# Fitting a two-helix binder to a DNA methyltransferase

The starting design is a 64-residue minibinder that lays two helices across a mostly helical face of its target, a bacterial N6 adenine-specific DNA methyltransferase N-terminal domain-containing protein.

Starting design: DKYERYKRRFRELKEDLKQIIETLIEAKASGKYSEEELKRIRAKMVNKLQKKAMKYIDEYAADQ

Target: MATANLGFEEKLWKMADKLRGSMDSGEYKNVVLGLLFLKYVSDAFEEKYAALKEDEWADEEDRDEYVAENIFFVPKKARWSFIKDNAKTPEIGQIIDAAMVAIEKENPSLVGVLPKSFSCLELDNM

Here is the predicted structure of the unmutated complex.
């Protein structure tokens, strides 16, 4: 039996703590919010994804299956398994930003709901 | 146990975020608020969440 993710929540705290020393405090606050949001969205998505995979008649990659239950669709590059596997890389900020953009693109109801403070990139002063 | 505290705090932050997103989606869908009002509501809720998250991270770091 694979080891349960008993320390999963602690791994998020560890990752956040390690990131503090590598970036400006303003960037850090945004990255933390982004990670929290991505984890939240991914957990709800993954629960439904697993249920759909057990249903021979369902397509777990069909966005409509999630929209019908008000669950945000998470595209592959925004899924938490991908994010956490890249959490120790210097590109984590870029990966989070790309994930947020991808989620918003697939979920129109989130347009205008996500503030820029969830994004880890503030290169535009528009 | 400190590990149970970390788990509880993470779950608390997730629930707070869920409430924020649901409230904002509902407020936007209601049509009752201008975009400027929605931005103000969002900023208040997000700033409160961010402050709590930073406090919990600081306390986690102090335990290490």
């Amino acid at each position: 039996m694979a080891t349960a993710n008993l320390g999963f929540e602690e791994k998020l705290w560890k990752m956040a703590d390690k990131l503090r020393g590598s970036m400006d405090s303003g960037e850090y606050k945004n990255v933390v919010l982004g990670l929290l949001f991505l984890k939240y969205v991914s957990d709800a998505f993954e629960e439904k994804y697993a249920a759909l995979k057990e249903d021979e008649w369902a397509d777990e990659e069909d966005r409509d299956e999630y929209v019908a239950e008000n669950i945000f669709f998470v595209p592959k590059k925004a899924r938490w398994s991908f994010i956490k596997d890249n959490a120790k890389t210097p590109e984590i900020g870029q990966i989070i930003d790309a994930a947020m953009v991808a989620i918003e693109k697939e979920n129109p109801s989130l347009v205008g709901v996500l503030p820029k403070s969830f994004s880890c990139l503030e290169l535009d002063n528009m | 146990d400190k590990y149970e505290r970390y788990k509880r705090r993470f779950r608390e932050l997730k629930e707070d975020l869920k409430q924020i997103i649901e409230t904002l989606i509902e407020a936007k869908a209601s049509g009752k608020y201008s975009e400027e009002e929605l931005k103000r509501i969002r900023a208040k809720m997000v700033n409160k969440l961010q402050k709590k998250a930073m406090k919990y991270i600081d306390e986690y770091a102090a335990d290490q």

Helix 1 runs from the target's W13, past L36, F37 and Y40, to the loop around V113. Helix 2 returns over the target's L33 and K29 toward W13. All structures and changes in binding described here are computed, not measured.

## The middle of the interface

The binder's L17 rests against target residues L36, F37 and Y40. Does L17→E make a weaker or stronger partner? Far weaker, the prediction says. No reliable pose emerges, probably because burying a carboxylate among hydrophobic side chains is costly.

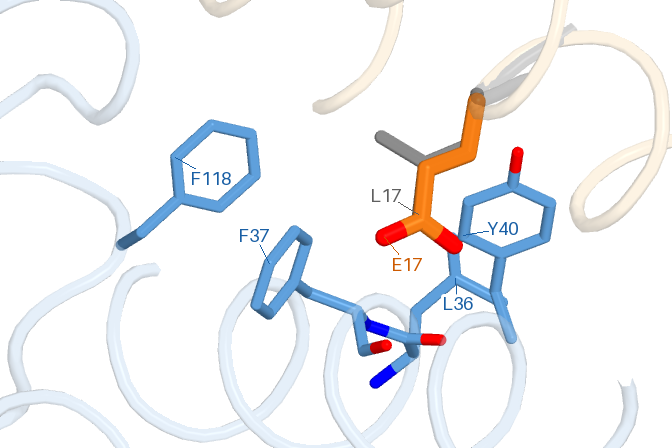
L17→E laid onto the earlier pose, with the old side chain gray, the new one orange, and target residues L36, F37 and Y40 blue. In every panel, a dashed line is a polar contact in that particular model; some don't hold up in repeat predictions, and the text doesn't count them.

The binder's F10 touches the target's E9, L12, W13 and K39. Is there any binding penalty from F10→R? Yes, a penalty is predicted. The binder's placement becomes uncertain, suggesting that arginine cannot stand in for the ring.

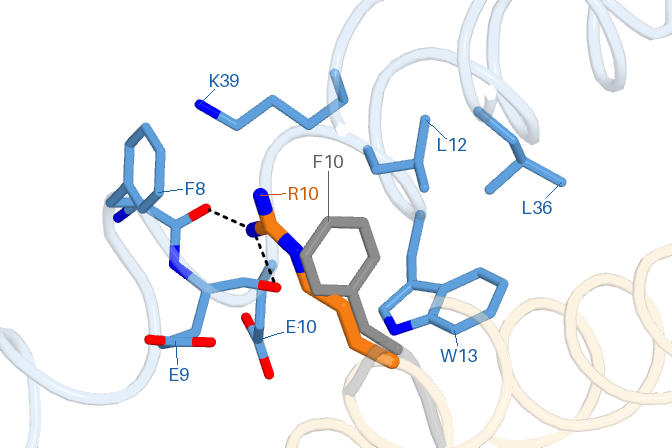
F10→R beside the target's E9, L12, W13 and K39.

On helix 2, L49 meets the target's L33 and L36. Is L49→R an improvement over the incumbent, the best design so far? No, it is a large step backward in predicted binding. This candidate finds no dependable pose, likely because the two target leucines offer nothing to offset a charge.

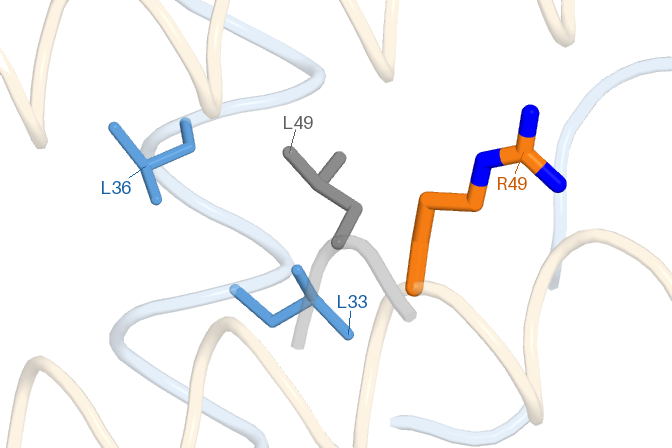
L49→R beside the target's L33 and L36.

If F10→Y adds a hydroxyl to the ring lying against the target's E9, L12, W13 and K39, does the binder hold on any differently? Yes, it is predicted to hold on better, and this candidate becomes the incumbent. Y10 keeps those neighbors except W13, while the binder's I25 gains the target's S109. Tyrosine may suit a site that is partly hydrophobic and partly charged.

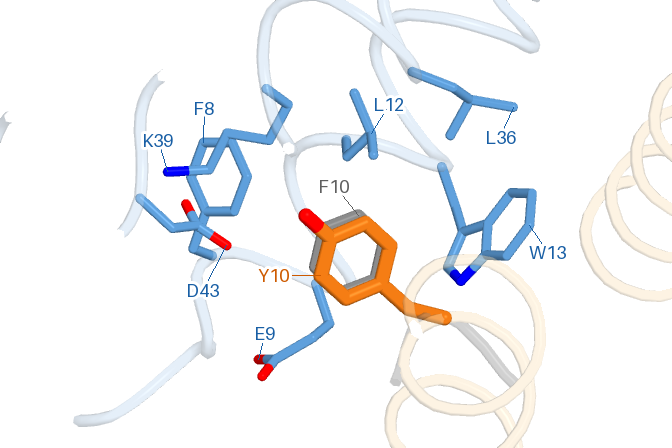
F10→Y among the target's E9, L12, W13 and K39.

Does Y10→M, removing that ring from the target's E9, L12 and K39, make a weaker or stronger partner? Much weaker, by the computation. M10 touches the target's E9, L12, W13 and L36 but leaves K39, and contacts shift elsewhere too. Together with the arginine result, this suggests a need for an aromatic ring.

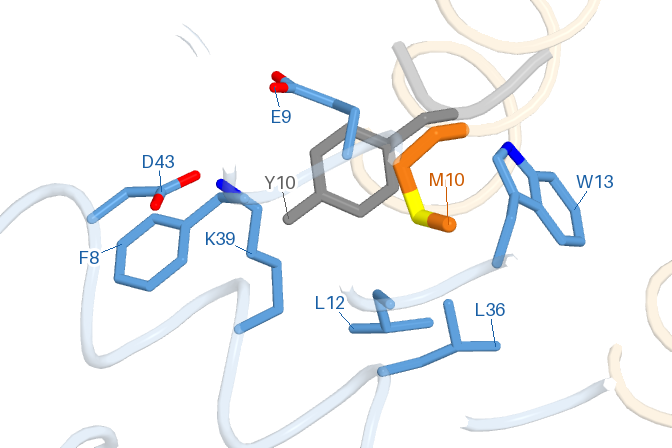
Y10→M among the target's E9, L12, L36 and K39.

## Along helix 1

The binder's Y3 lies against the target's L6 and E10. Is there any binding penalty from Y3→Q? None is predicted, and no bonus either, so Y3 stays. Glutamine hydrogen-bonds to the target's E10, perhaps making up for lost packing.

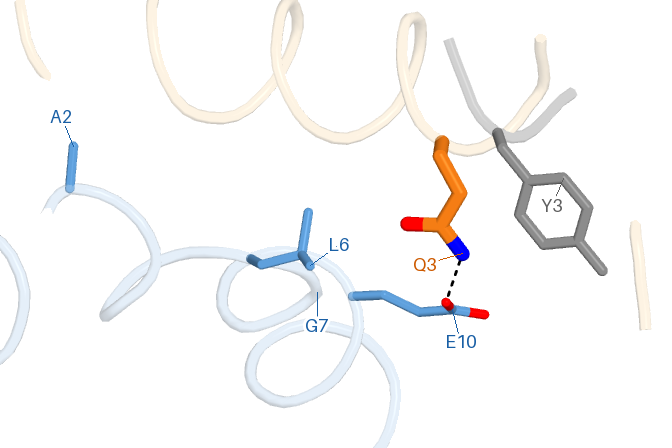
Y3→Q near the target's L6 and E10.

The binder's I21 nestles among the target's F37, Y40, F72 and V113. Does I21→K improve on the incumbent? No, predicted binding falls sharply. No trustworthy pose results, presumably because this hydrophobic pocket cannot accommodate lysine's charge.

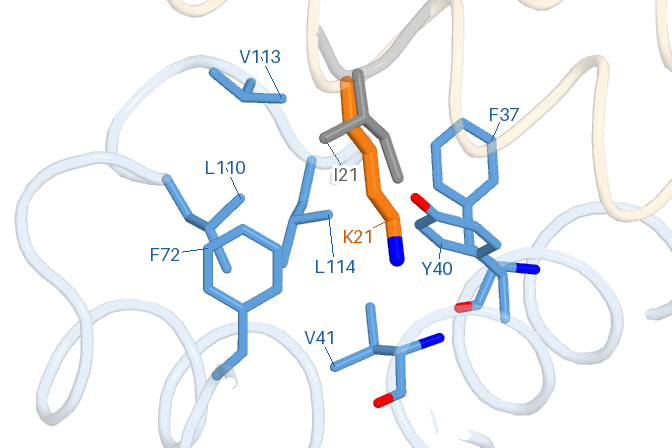
I21→K laid onto the earlier pose, with the target's F37, Y40, F72 and V113.

The incumbent's L17 touches the target's F37 and Y40. With L17→M, does the binder hold on any differently? Not really; predicted binding is much the same, and leucine stays. Methionine also reaches the target's L36 and F118, but the binder's I21 loses the target's V113, so gains and losses may cancel.

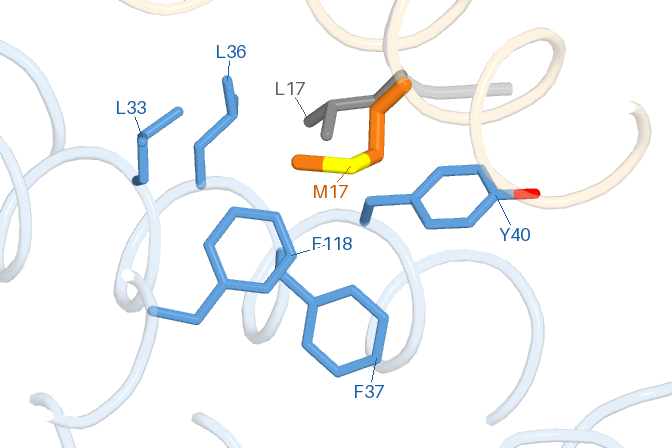
L17→M among the target's L36, F37, Y40 and F118.

## Around the rim

The binder's M54 lies across the target's Y28, K29 and V32. Does M54→Q make a weaker or stronger partner? Weaker, the prediction suggests. Q54 retains only K29. The binder's Q50 gains a hydrogen bond to the target's N30, apparently too little to repay the lost hydrophobic contact.

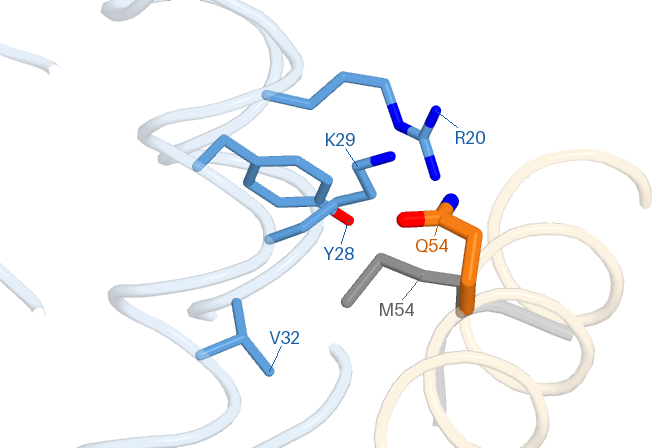
M54→Q beside the target's Y28, K29 and V32.

The binder's K28 hydrogen-bonds to the target backbone at P108 and V111. Is there any binding penalty from K28→F? Yes, a heavy one is predicted. The pose is unresolved, plausibly because a phenyl ring cannot donate hydrogen bonds to backbone carbonyls.

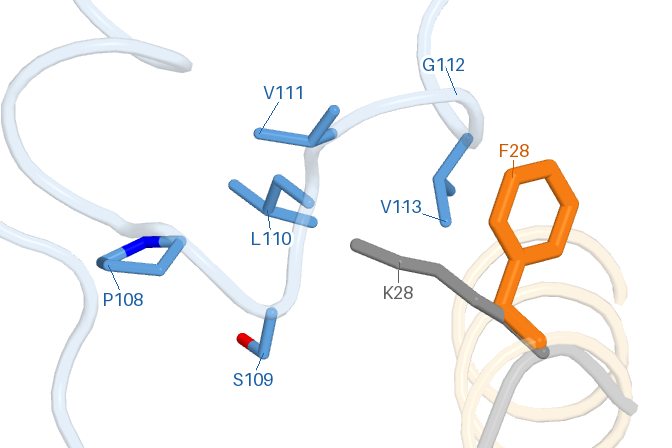
K28→F laid onto the earlier pose, beside target residues P108 through V113.

The binder's R9 only grazes the target's W13. Is R9→M an improvement? No, its computed binding is on par, and arginine stays. Methionine settles against W13, but contacts lost elsewhere with the target's V113 and L33 may offset that.

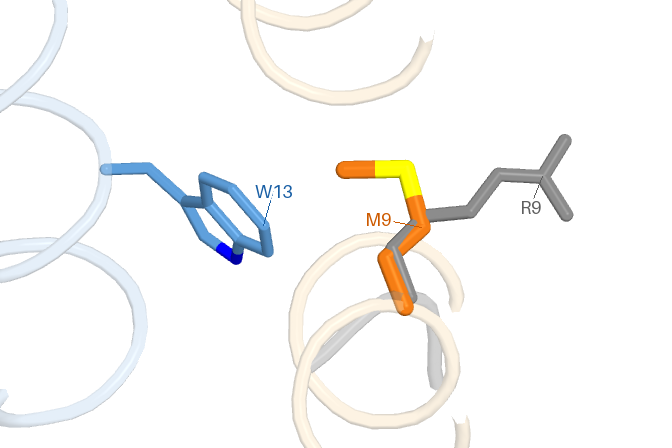
R9→M beside the target's W13.

If Y3→M replaces the ring touching the target's L6 and E10, does the binder hold on any differently? Yes, its predicted hold loosens. M3 keeps only E10, and contacts are gained and lost elsewhere. Methionine may fall short because it supplies neither tyrosine's broad packing nor glutamine's hydrogen bond.

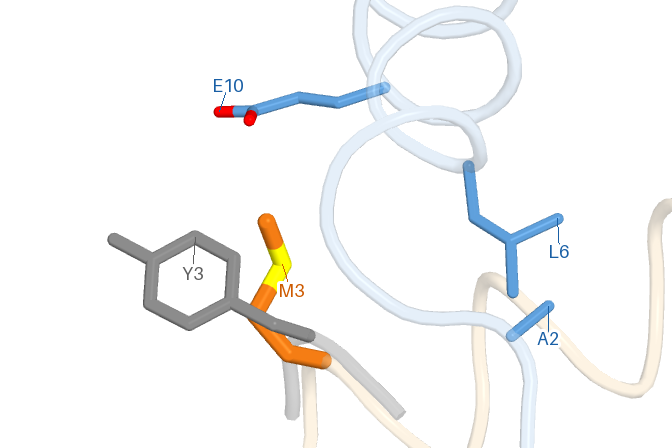
Y3→M near the target's L6 and E10.

The binder's A61 sits just within reach of the target's D17 and R20. Does A61→D make a weaker or stronger partner? Weaker, as modelled. The new carboxylate lies close to D17, and their repulsion probably outweighs any attraction to R20.

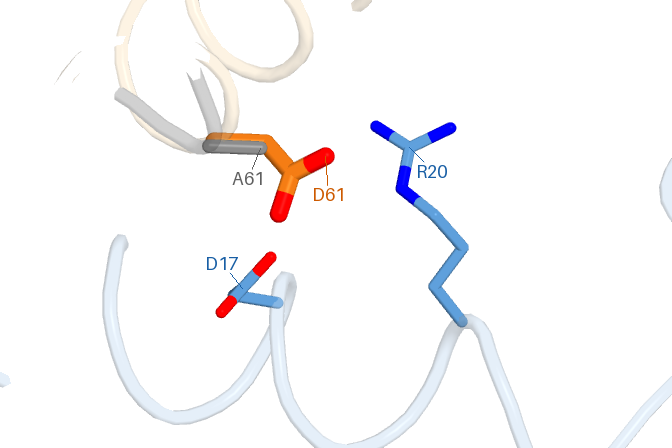
A61→D near the target's D17 and R20.

## From the target's loop to its tryptophan

The binder's V46 touches the target's L33. Is there any binding penalty from V46→Y? None; the prediction is a bonus, and Y46 joins Y10 in the incumbent. Tyrosine keeps L33, reaches the target's L114 and P115, and hydrogen-bonds to the backbone of V113. It seems to bridge the target's helix and loop in a way that short, nonpolar valine cannot.

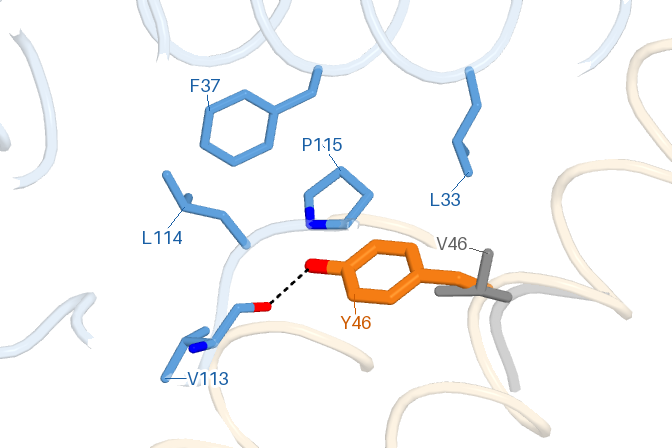
V46→Y with the target's L33, V113, L114 and P115.

The binder's L13 contacts the target's W13 and L36. Is L13→Y an improvement? Yes, predicted binding improves, and the replacement is carried forward. Y13 keeps only L36, while the binder's I57 gains the target's D17 and its L17 loses the target's L36. These contacts do not readily explain the gain.

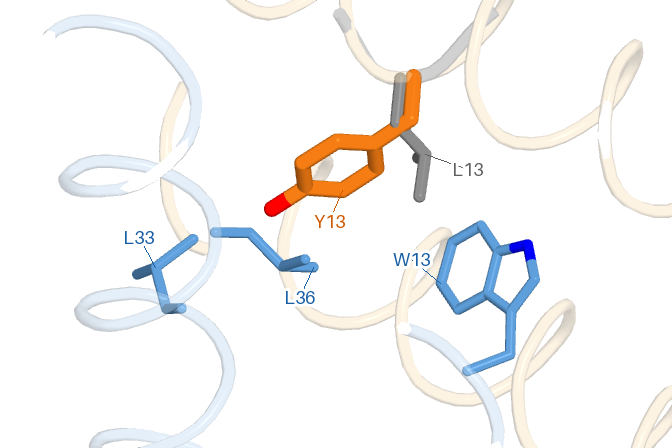
L13→Y among the target's W13, L33 and L36.

The binder's L17 still rests on the target's F37 and Y40. With L17→F, does the binder hold on any differently? Yes, it is expected to hold less well, even though F17 also reaches the target's L33 and L36. The binder's Y10 trades the target's W13 for K39, hinting that the rigid ring shifts the fit where leucine, or methionine in an earlier candidate, sits comfortably.

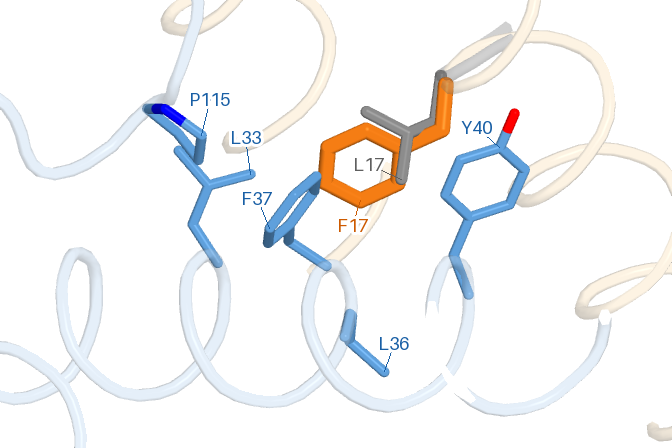
L17→F among the target's L33, L36, F37 and Y40.

The binder's Y56 leans on the target's W13. Does Y56→E make a weaker or stronger partner? Far weaker, according to the prediction. Glutamate still touches W13, but the binder's Y6 loses its backbone hydrogen bond to that residue, and R9 and Y10 lose their packing against it. The ring of Y56 may organize the whole cluster around the tryptophan.

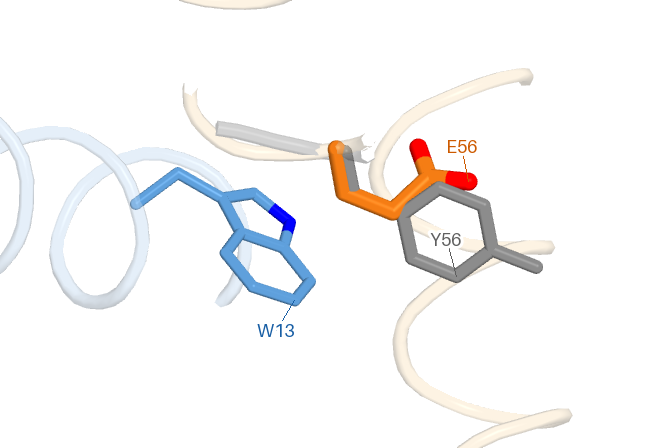
Y56→E beside the target's W13.

## What the target wants

The best design carries F10→Y, V46→Y and L13→Y, and is predicted to bind far better than the starting design.

Final design: DKYERYKRRYREYKEDLKQIIETLIEAKASGKYSEEELKRIRAKMYNKLQKKAMKYIDEYAADQ

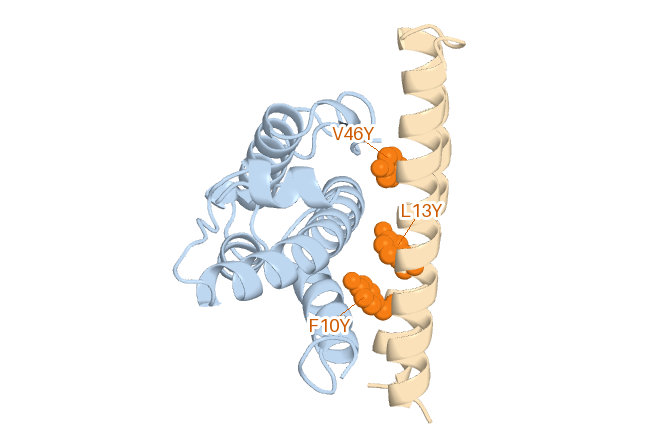
The final complex, with the target pale blue, the binder pale orange and the side chains that differ from the start as orange spheres.

The predictions favor a hydrophobic center, with the binder's L17, I21 and L49 covering the target's L33, F37, Y40 and F72. Position 17 accepts leucine or methionine more readily than phenylalanine. Around that center, tyrosine is favored at binder position 10 against the target's E9 and L12, at 13 against L36, at 46 against the V113–P115 loop, and at 56 against W13.

At the rim, the predictions favor a hydrogen-bond donor such as lysine at binder position 28 and a hydrophobic side chain such as methionine at 54. There is some freedom at position 9, which takes arginine or methionine, and at 3, which takes tyrosine or glutamine but fares worse with methionine. They argue against charges at binder positions 17, 21 and 49, against giving up the rings at 10 and 56, and against an acid at 61 beside the target's D17.